The target is a HypC/HybG/HupF family hydrogenase formation chaperone from an unclassified Nocardia, possibly just one domain of it.

Target sequence: MCLGIPGRVLDILDGYHDQIALIDVSGEQRKVNIGLLGDDPARPGDWVIIHMGFVVEKTDEAGAAAVLDGLRLLQRGDQL

Starting binder, a 92-residue minibinder: HVSLRDVRRVLAEMAEAFAPVLREKGVRLVARASESGKYVEIGIVERNAPDEEATLVVELSKSEWEEVVREERGGSGIFKRLWRFVVALIEQ

This is the structural model for those sequences.
């Protein structure tokens, strides 16, 4: 299982039967499928983990920040 | 650029795994480029309806699509399981 990418839900998009959210991923706004969450839907303001275009779980600000920090270290390399 | 022809070919292979659900729901899978051209969008549409009526299921970057292809060829099945779940929920 690859690590997911953290994001924050900005809006639930009209016209997709509440299955598609606009999610901020490090400053890029992506259309992401939230249908796997079932009866625990994502809402604007929620922190989430994304894998291959799907939200696979909800998290909190601390969890998202930890994942993002790890990704930044791997991408930058120069902090090591 | 990801070739839509190649995307559609791989998508057809994946659709075999979902054939019972797709048949039960009366739908088919379609792929198109996003408006910006940066992403591949995979949608679902009523079997007899035109492609432009498709609803978006997932939007993938080139690297994400390449991971899907790798996962499919590697036999892990994680993306197929996610898709099977979503397709089963489409009529909800």
């Amino acid at each position: 299982m690859c690590l997911g990418i953290p994001g924050r839900v900005l809006d639930i998009l009209d016209g997709y039967h509440d299955q598609i959210a606009l999610i901020d991923v490090s400053g890029e706004q992506r259309k992401v499928n939230i249908g796997l969450l079932g009866d625990d839907p994502a809402r604007p303001g929620d922190w989430v983990i994304i894998h291959m275009g799907f939200v696979v779980e909800k998290t909190d600000e601390a969890g998202a920040a930890a994942v993002l920090d790890g990704l930044r270290l791997l991408q930058r390399g120069d902090q090591l | 650029h990801v070739s839509l022809r190649d995307v559609r070919r791989v998508l057809a292979e994946m659709a075999e795994a979902f054939a019972p659900v797709l048949r039960e729901k009366g739908v088919r899978l379609v792929a198109r480029a996003s408006e910006s051209g940066k992403y591949v969008e995979i949608g679902i549409v009523e079997r007899n309806a035109p492609d432009e009526e498709a609803t978006l299921v997932v939007e993938l970057s080139k690297s994400e699509w390449e991971e899907v292809v790798r996962e499919e060829r590697g036999g892990s099945g994680i993306f197929k399981r996610l898709w099977r779940f979503v397709v089963a929920l489409i009529e909800q």

All structures here are computed, and so is every verdict on whether a change strengthens, weakens or preserves binding; nothing is measured.

Problem: The starting design is our reference. Its L56, in the third strand, packs against the target's Y16, I20 and K31. Is L56Q a good or a bad idea for predicted binding?

Solution: A bad idea; predicted binding drops. Glutamine still touches Y16 and hydrogen-bonds to K31, but loses I20. A polar amide is probably a poor substitute for leucine against this largely nonpolar patch.

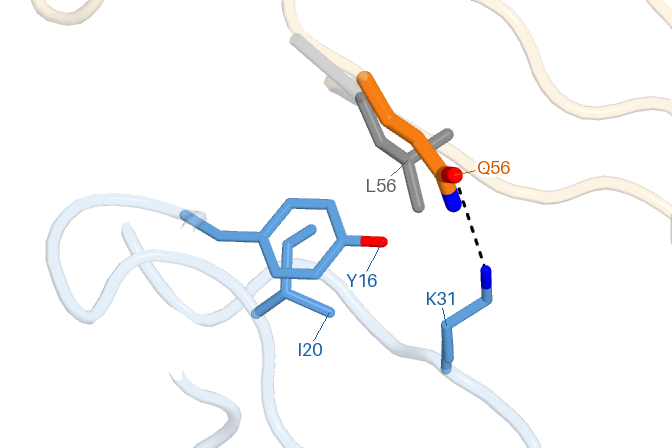
L56Q beside the target's Y16, I20 and K31, with the old side chain gray, the new one orange and target residues blue. In every panel, a dashed line is a polar contact in that particular model; only those that persist from model to model count as bonds in the text.

Problem: L56Y puts an aromatic ring in place of that same leucine. Would you expect it to destabilise the modelled complex?

Solution: Yes, the complex is predicted to be less stable. Tyrosine only grazes the target's Y16 and I20 and no longer packs on K31, suggesting that it cannot settle where leucine sits.

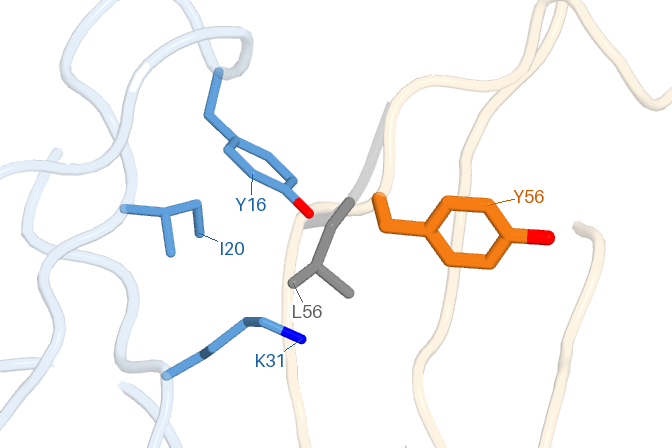
L56Y with the target's Y16, I20 and K31.

Problem: L56F offers the target's Y16, I20 and K31 a ring with no hydroxyl in place of leucine. Is the effect on predicted affinity positive, negative or null?

Solution: Essentially null, so the reference keeps L56. Phenylalanine preserves leucine's packing, although the binder's R32 comes close to the like-charged K31. Since a ring fits, tyrosine's trouble is probably its hydroxyl.

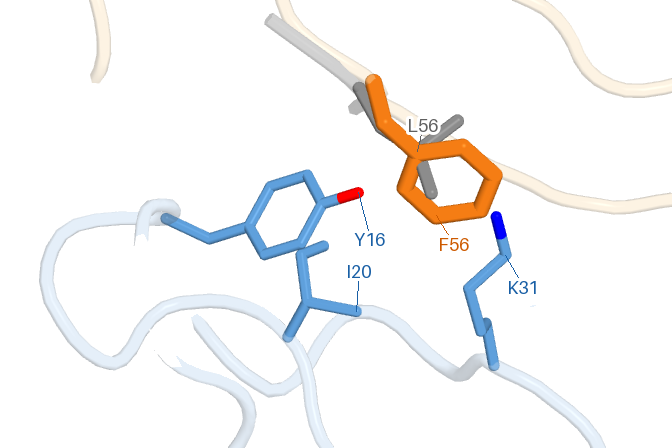
L56F with the target's Y16, I20 and K31.

Problem: The binder's L82, in the third helix, rests on L36 in a helix of the target. With L82M, does the modelled binder hold on any differently?

Solution: Yes, it is predicted to hold on better, and this variant becomes the reference. Methionine keeps L36 and also reaches the target's M52 and F54. Nearby, the binder's V86 gains packing on N33 and G35, and its L89 on G35. A longer, flexible side chain probably fills this hydrophobic surface more completely.

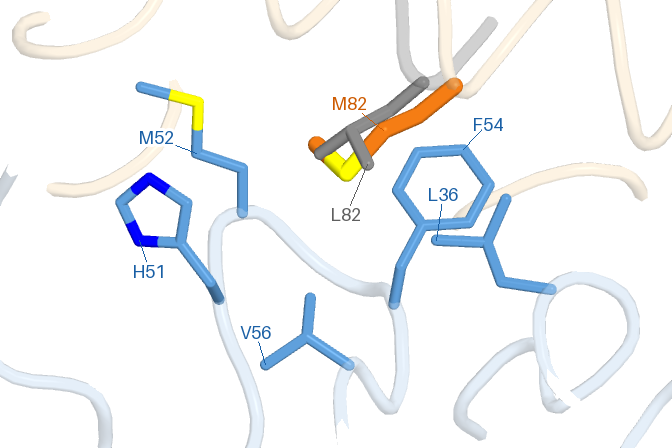
L82M with the target's L36, H51, M52, F54 and V56.

Problem: The binder's E59, in the third strand, makes a salt bridge with the target's K31 and hydrogen-bonds to its backbone, while E59's own backbone bonds to the target's R30. True or false: E59N would boost predicted affinity.

Solution: False; predicted affinity falls. Asparagine retains the bond to R30 and packs on K31, but loses both polar links to that lysine. The binder's R32 also ends up near K31. A shorter, neutral side chain presumably cannot replace glutamate's reach and charge.

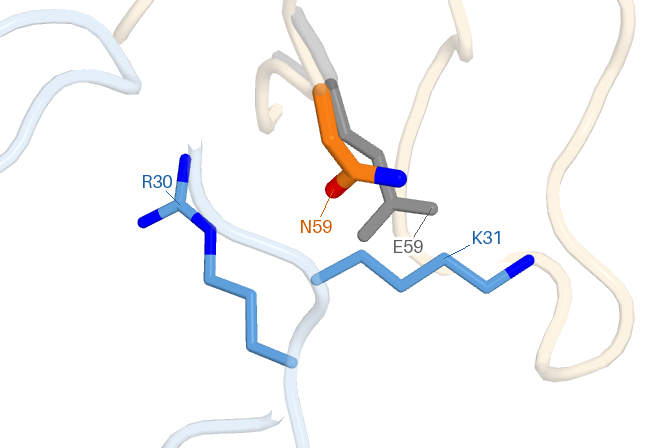
E59N with the target's R30 and K31.

Problem: Y39, in a binder loop, hydrogen-bonds to the target's E28 and packs on its R30. Is Y39E a good or a bad idea for predicted binding?

Solution: A bad idea; the model's binding weakens. Glutamate finds no lasting contact and the binder shifts, breaking the salt bridges from its K38 to E28 and from its E41 to K31. New contacts, including the binder's R81 with the target's L36 and H51, do not compensate. Losing the ring while putting an acid near E28 plausibly unseats this loop.

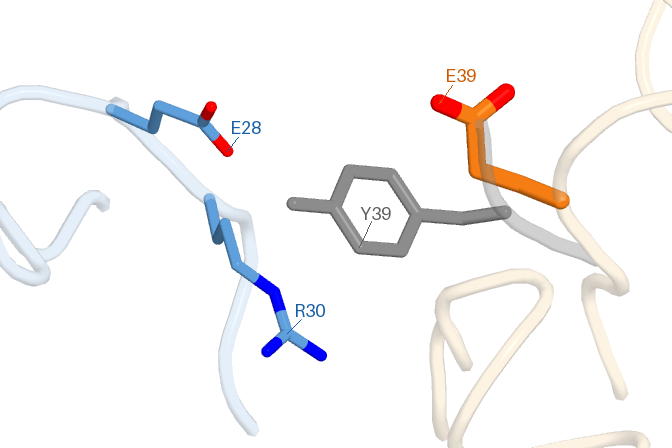
Y39E with the target's E28 and R30.

Problem: The binder's T55, in the third strand, just brushes the target's Y16 and H17, and its V68, in the second helix, packs on the target's M52. Would you expect T55M with V68D to destabilise the modelled complex?

Solution: Yes, a less stable complex is predicted. M55 packs on the target's Y16 and Q19, and D68 still touches M52. However, the binder's E59 loses its salt bridge with K31, and its E71 and F79 leave M52 as its E64 and I78 move in. A charge against the nonpolar M52 may be costly, but neither change is tested alone.

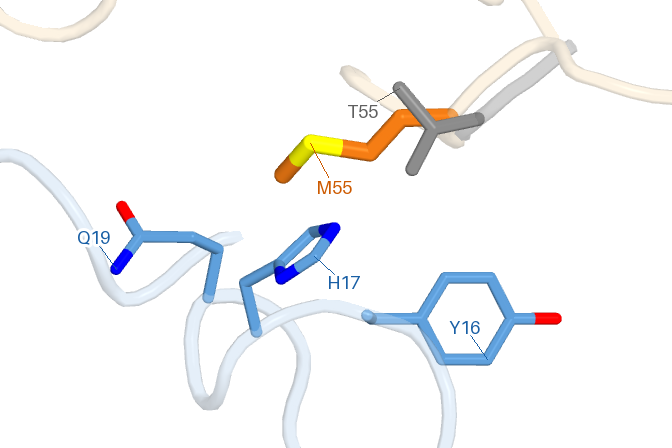
T55M with the target's Y16, H17 and Q19.

Problem: A17 in the binder's first helix and E91 in its third have no steady contact with the target. Is the effect of A17I with E91Q on predicted affinity positive, negative or null?

Solution: Positive in the model, and the pair joins L82M in the reference. Neither new residue engages the target, so contacts do not explain the gain, and neither change can be credited alone.

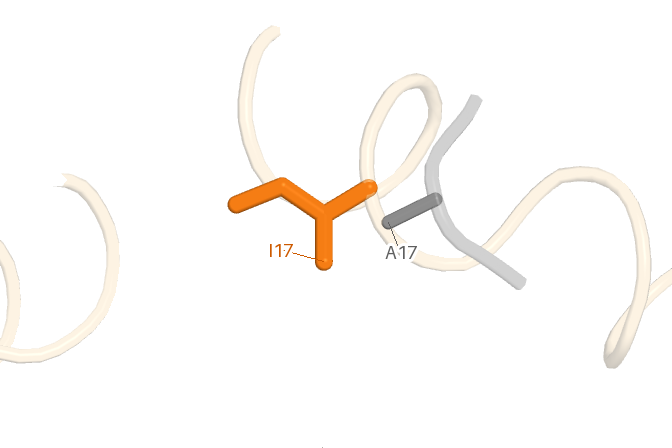
A17I, with no target residue near enough to draw.

Problem: A12, in the binder's first helix, also lacks lasting target contact. With A12L, does the modelled binder hold on any differently?

Solution: Not really; the prediction is much as before, and A12 stays. Leucine does not engage the target either, so its extra bulk apparently adds nothing to the interface.

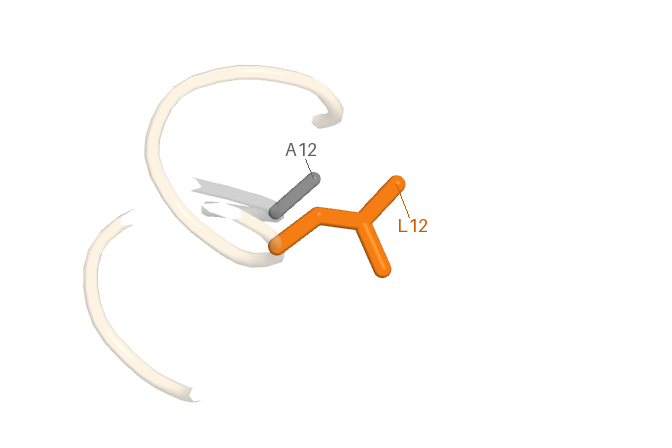
A12L, with no target residue near enough to draw.

Problem: The binder's I78, in the third helix, has no consistent partner on the target. True or false: I78L would boost predicted affinity.

Solution: False; predicted affinity stays about level, and I78 remains. Leucine just skims the target's H51, probably too lightly to matter.

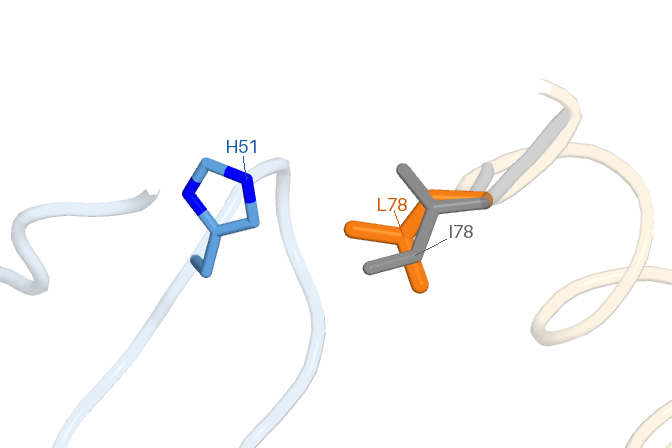
I78L with the target's H51.

Problem: The binder's E71, in the second helix, lies against the target's M52. Is E71L a good or a bad idea for predicted binding?

Solution: Neither, really. Predicted binding holds steady, and the reference keeps E71. Leucine packs on M52 too, while the binder's E67 loses that contact. Glutamate's carbon stem may already supply the packing this spot needs.

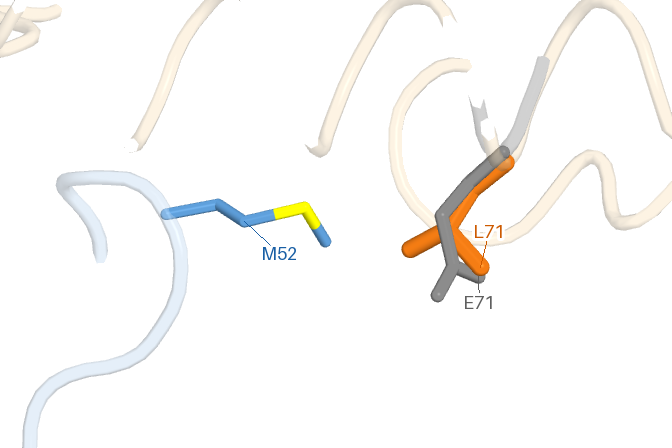
E71L with the target's M52.

Problem: F18, in the binder's first helix, makes no steady target contact. Would you expect F18L to destabilise the modelled complex?

Solution: No, the complex is predicted to be more stable, and F18L enters the reference. Leucine makes no steady contact either, but the binder's T55 now packs on the target's H17 and its W83 on F54. The binder's V86 gives up N33 and gains a backbone hydrogen bond to Q19. The smaller residue may let the binder repack and present its binding face better.

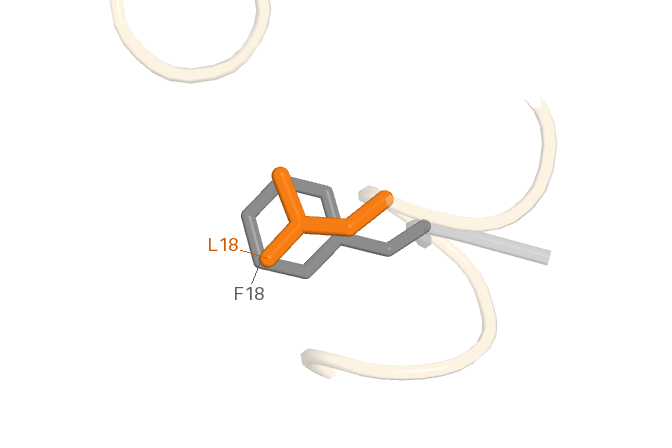
F18L, with no target residue near enough to draw.

Problem: E71K reverses the charge of the binder glutamate lying against the target's M52. Is the effect on predicted affinity positive, negative or null?

Solution: Null, or nearly so, and E71 stays. Lysine also packs on M52. With acidic, basic and nonpolar residues faring alike, charge seems unimportant here.

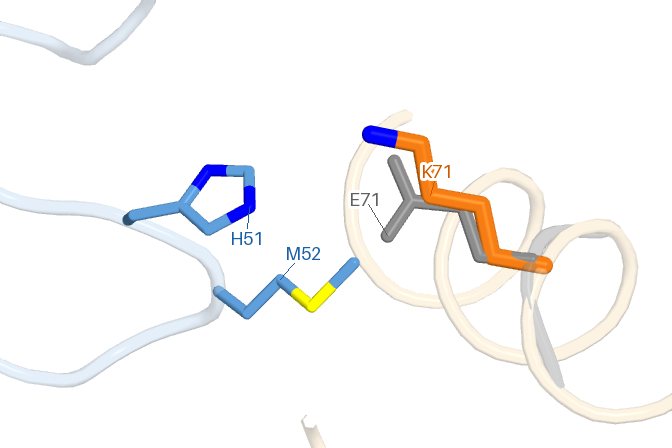
E71K with the target's H51 and M52.

Problem: E24, in the binder's first helix, has no regular contact with the target. With E24K, does the modelled binder hold on any differently?

Solution: Not really; the predicted hold is about the same, and the reference is unchanged. Lysine finds no partner either. The hydrogen bond from the binder's V86 to the target's Q19 disappears at no evident cost.

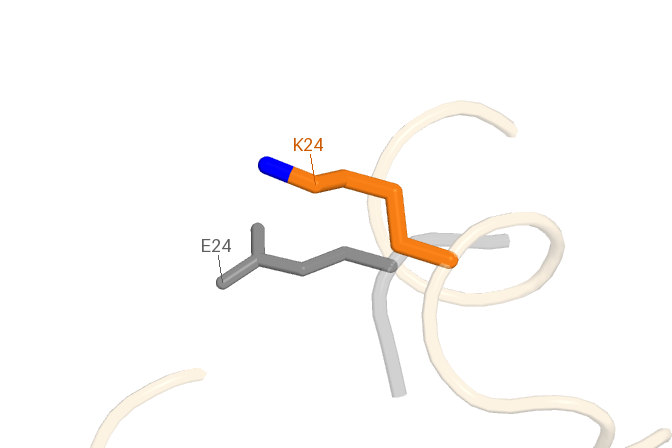
E24K, with no target residue near enough to draw.

Problem: The binder's T55 packs on the target's H17, and its E59 bonds to R30 and K31, including the salt bridge. True or false: T55Y with E59Y would boost predicted affinity.

Solution: False; predicted affinity falls sharply. Y55 still packs on H17, and Y59 keeps the backbone bond to R30 and packing on K31. But K31 loses its hydrogen bond from position 59 and its salt bridges with both that position and the binder's E41. Given E59N, removing the acid is a likely cause, though T55Y may contribute.

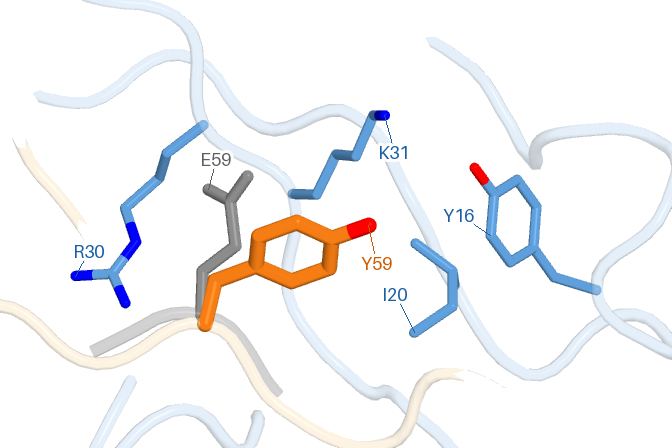
E59Y with the target's Y16, I20, R30 and K31.

Problem: The binder's E71 touches the target's M52, and its F85, in the third helix, packs on the target's L36. Is E71L with F85K a good or a bad idea for predicted binding?

Solution: Neither; predicted binding hardly moves, and neither change is kept. L71 only grazes M52, the binder's E67 leaves it, and the V86 bond to the target's Q19 lapses. K85 still packs on L36, perhaps because its carbon chain can stand in for the ring.

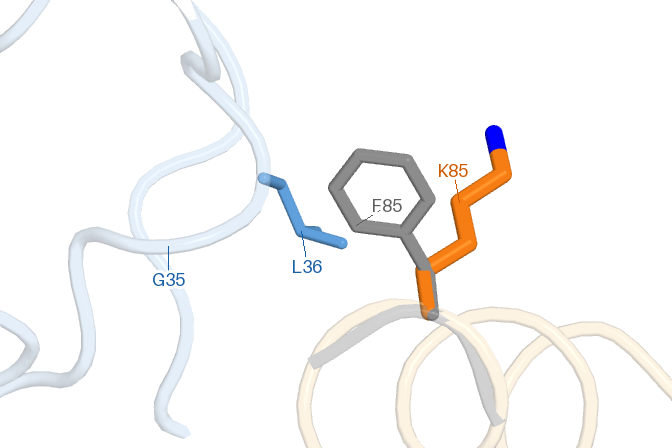
F85K with the target's G35 and L36.

Problem: The binder's L56 sits on the target's Y16, I20 and K31, and its W83, in the third helix, on F54. Would you expect L56D with W83V to destabilise the modelled complex?

Solution: Yes, the predicted loss is large, and the binder can no longer be placed reliably, so there are no contacts to interpret. An acid at 56 probably clashes with the nonpolar preference seen earlier, but shrinking the tryptophan could also matter.

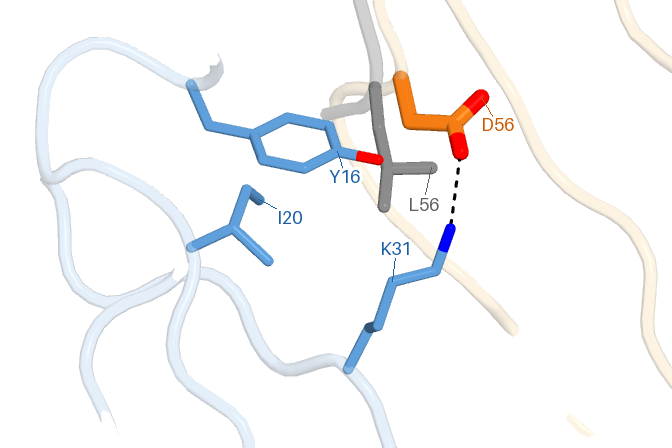
L56D with the target's Y16, I20 and K31.

Problem: V30, in the binder's first strand, has no persistent target contact. Is the effect of V30L on predicted affinity positive, negative or null?

Solution: About null, and V30 stays. Leucine does not engage the target. The bond from the binder's V86 to the target's Q19 is again lost without apparent penalty, suggesting it is dispensable.

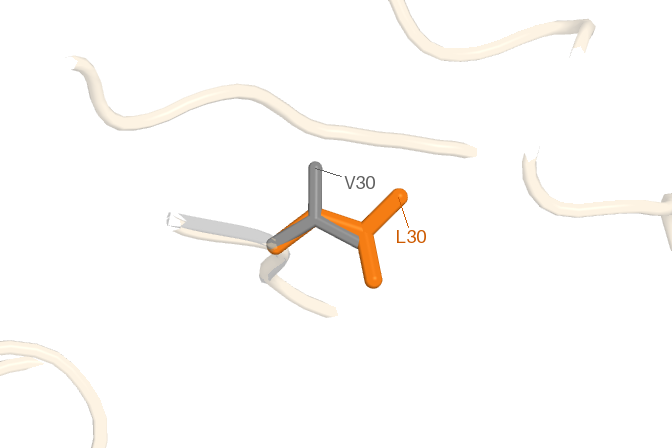
V30L, with no target residue near enough to draw.

The best design overall carries A17I, F18L, L82M and E91Q. It is predicted to bind far better than the start, with a confidently modelled interface.

Final sequence: HVSLRDVRRVLAEMAEILAPVLREKGVRLVARASESGKYVEIGIVERNAPDEEATLVVELSKSEWEEVVREERGGSGIFKRMWRFVVALIQQ

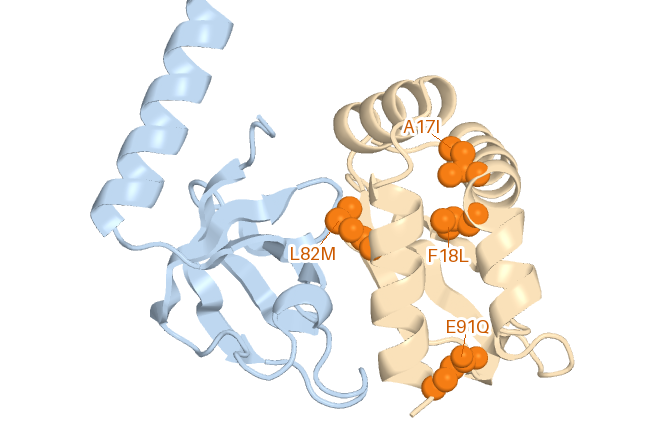
The whole final complex, with the target pale blue, the binder pale orange and side chains that differ from the start as orange spheres.

Against this target, the predictions favor a binder strand whose backbone bonds to the target's R30 and N33, here through positions 59 and 57. On that strand, position 56 suits leucine or phenylalanine against the target's Y16, I20 and K31. Position 59 suits glutamate, which joins the binder's E41 in pairing with K31. Alongside, the binder's Y39 meets the target's E28 and R30, flanked by salt bridges from its K38 and E64.

The predictions also favor broad nonpolar cover of the target's L36, M52 and F54, with methionine at binder position 82 reaching across them, supported by V58, L60, V68, F79, W83 and V86. Binder position 71 is tolerant, and 85 appears to be. Residues away from the interface can matter too, as leucine at 18 shows. What the predictions disfavor is a polar group at 56, loss of the acid at 59, an acid in place of Y39 and, less certainly, an acid at 68.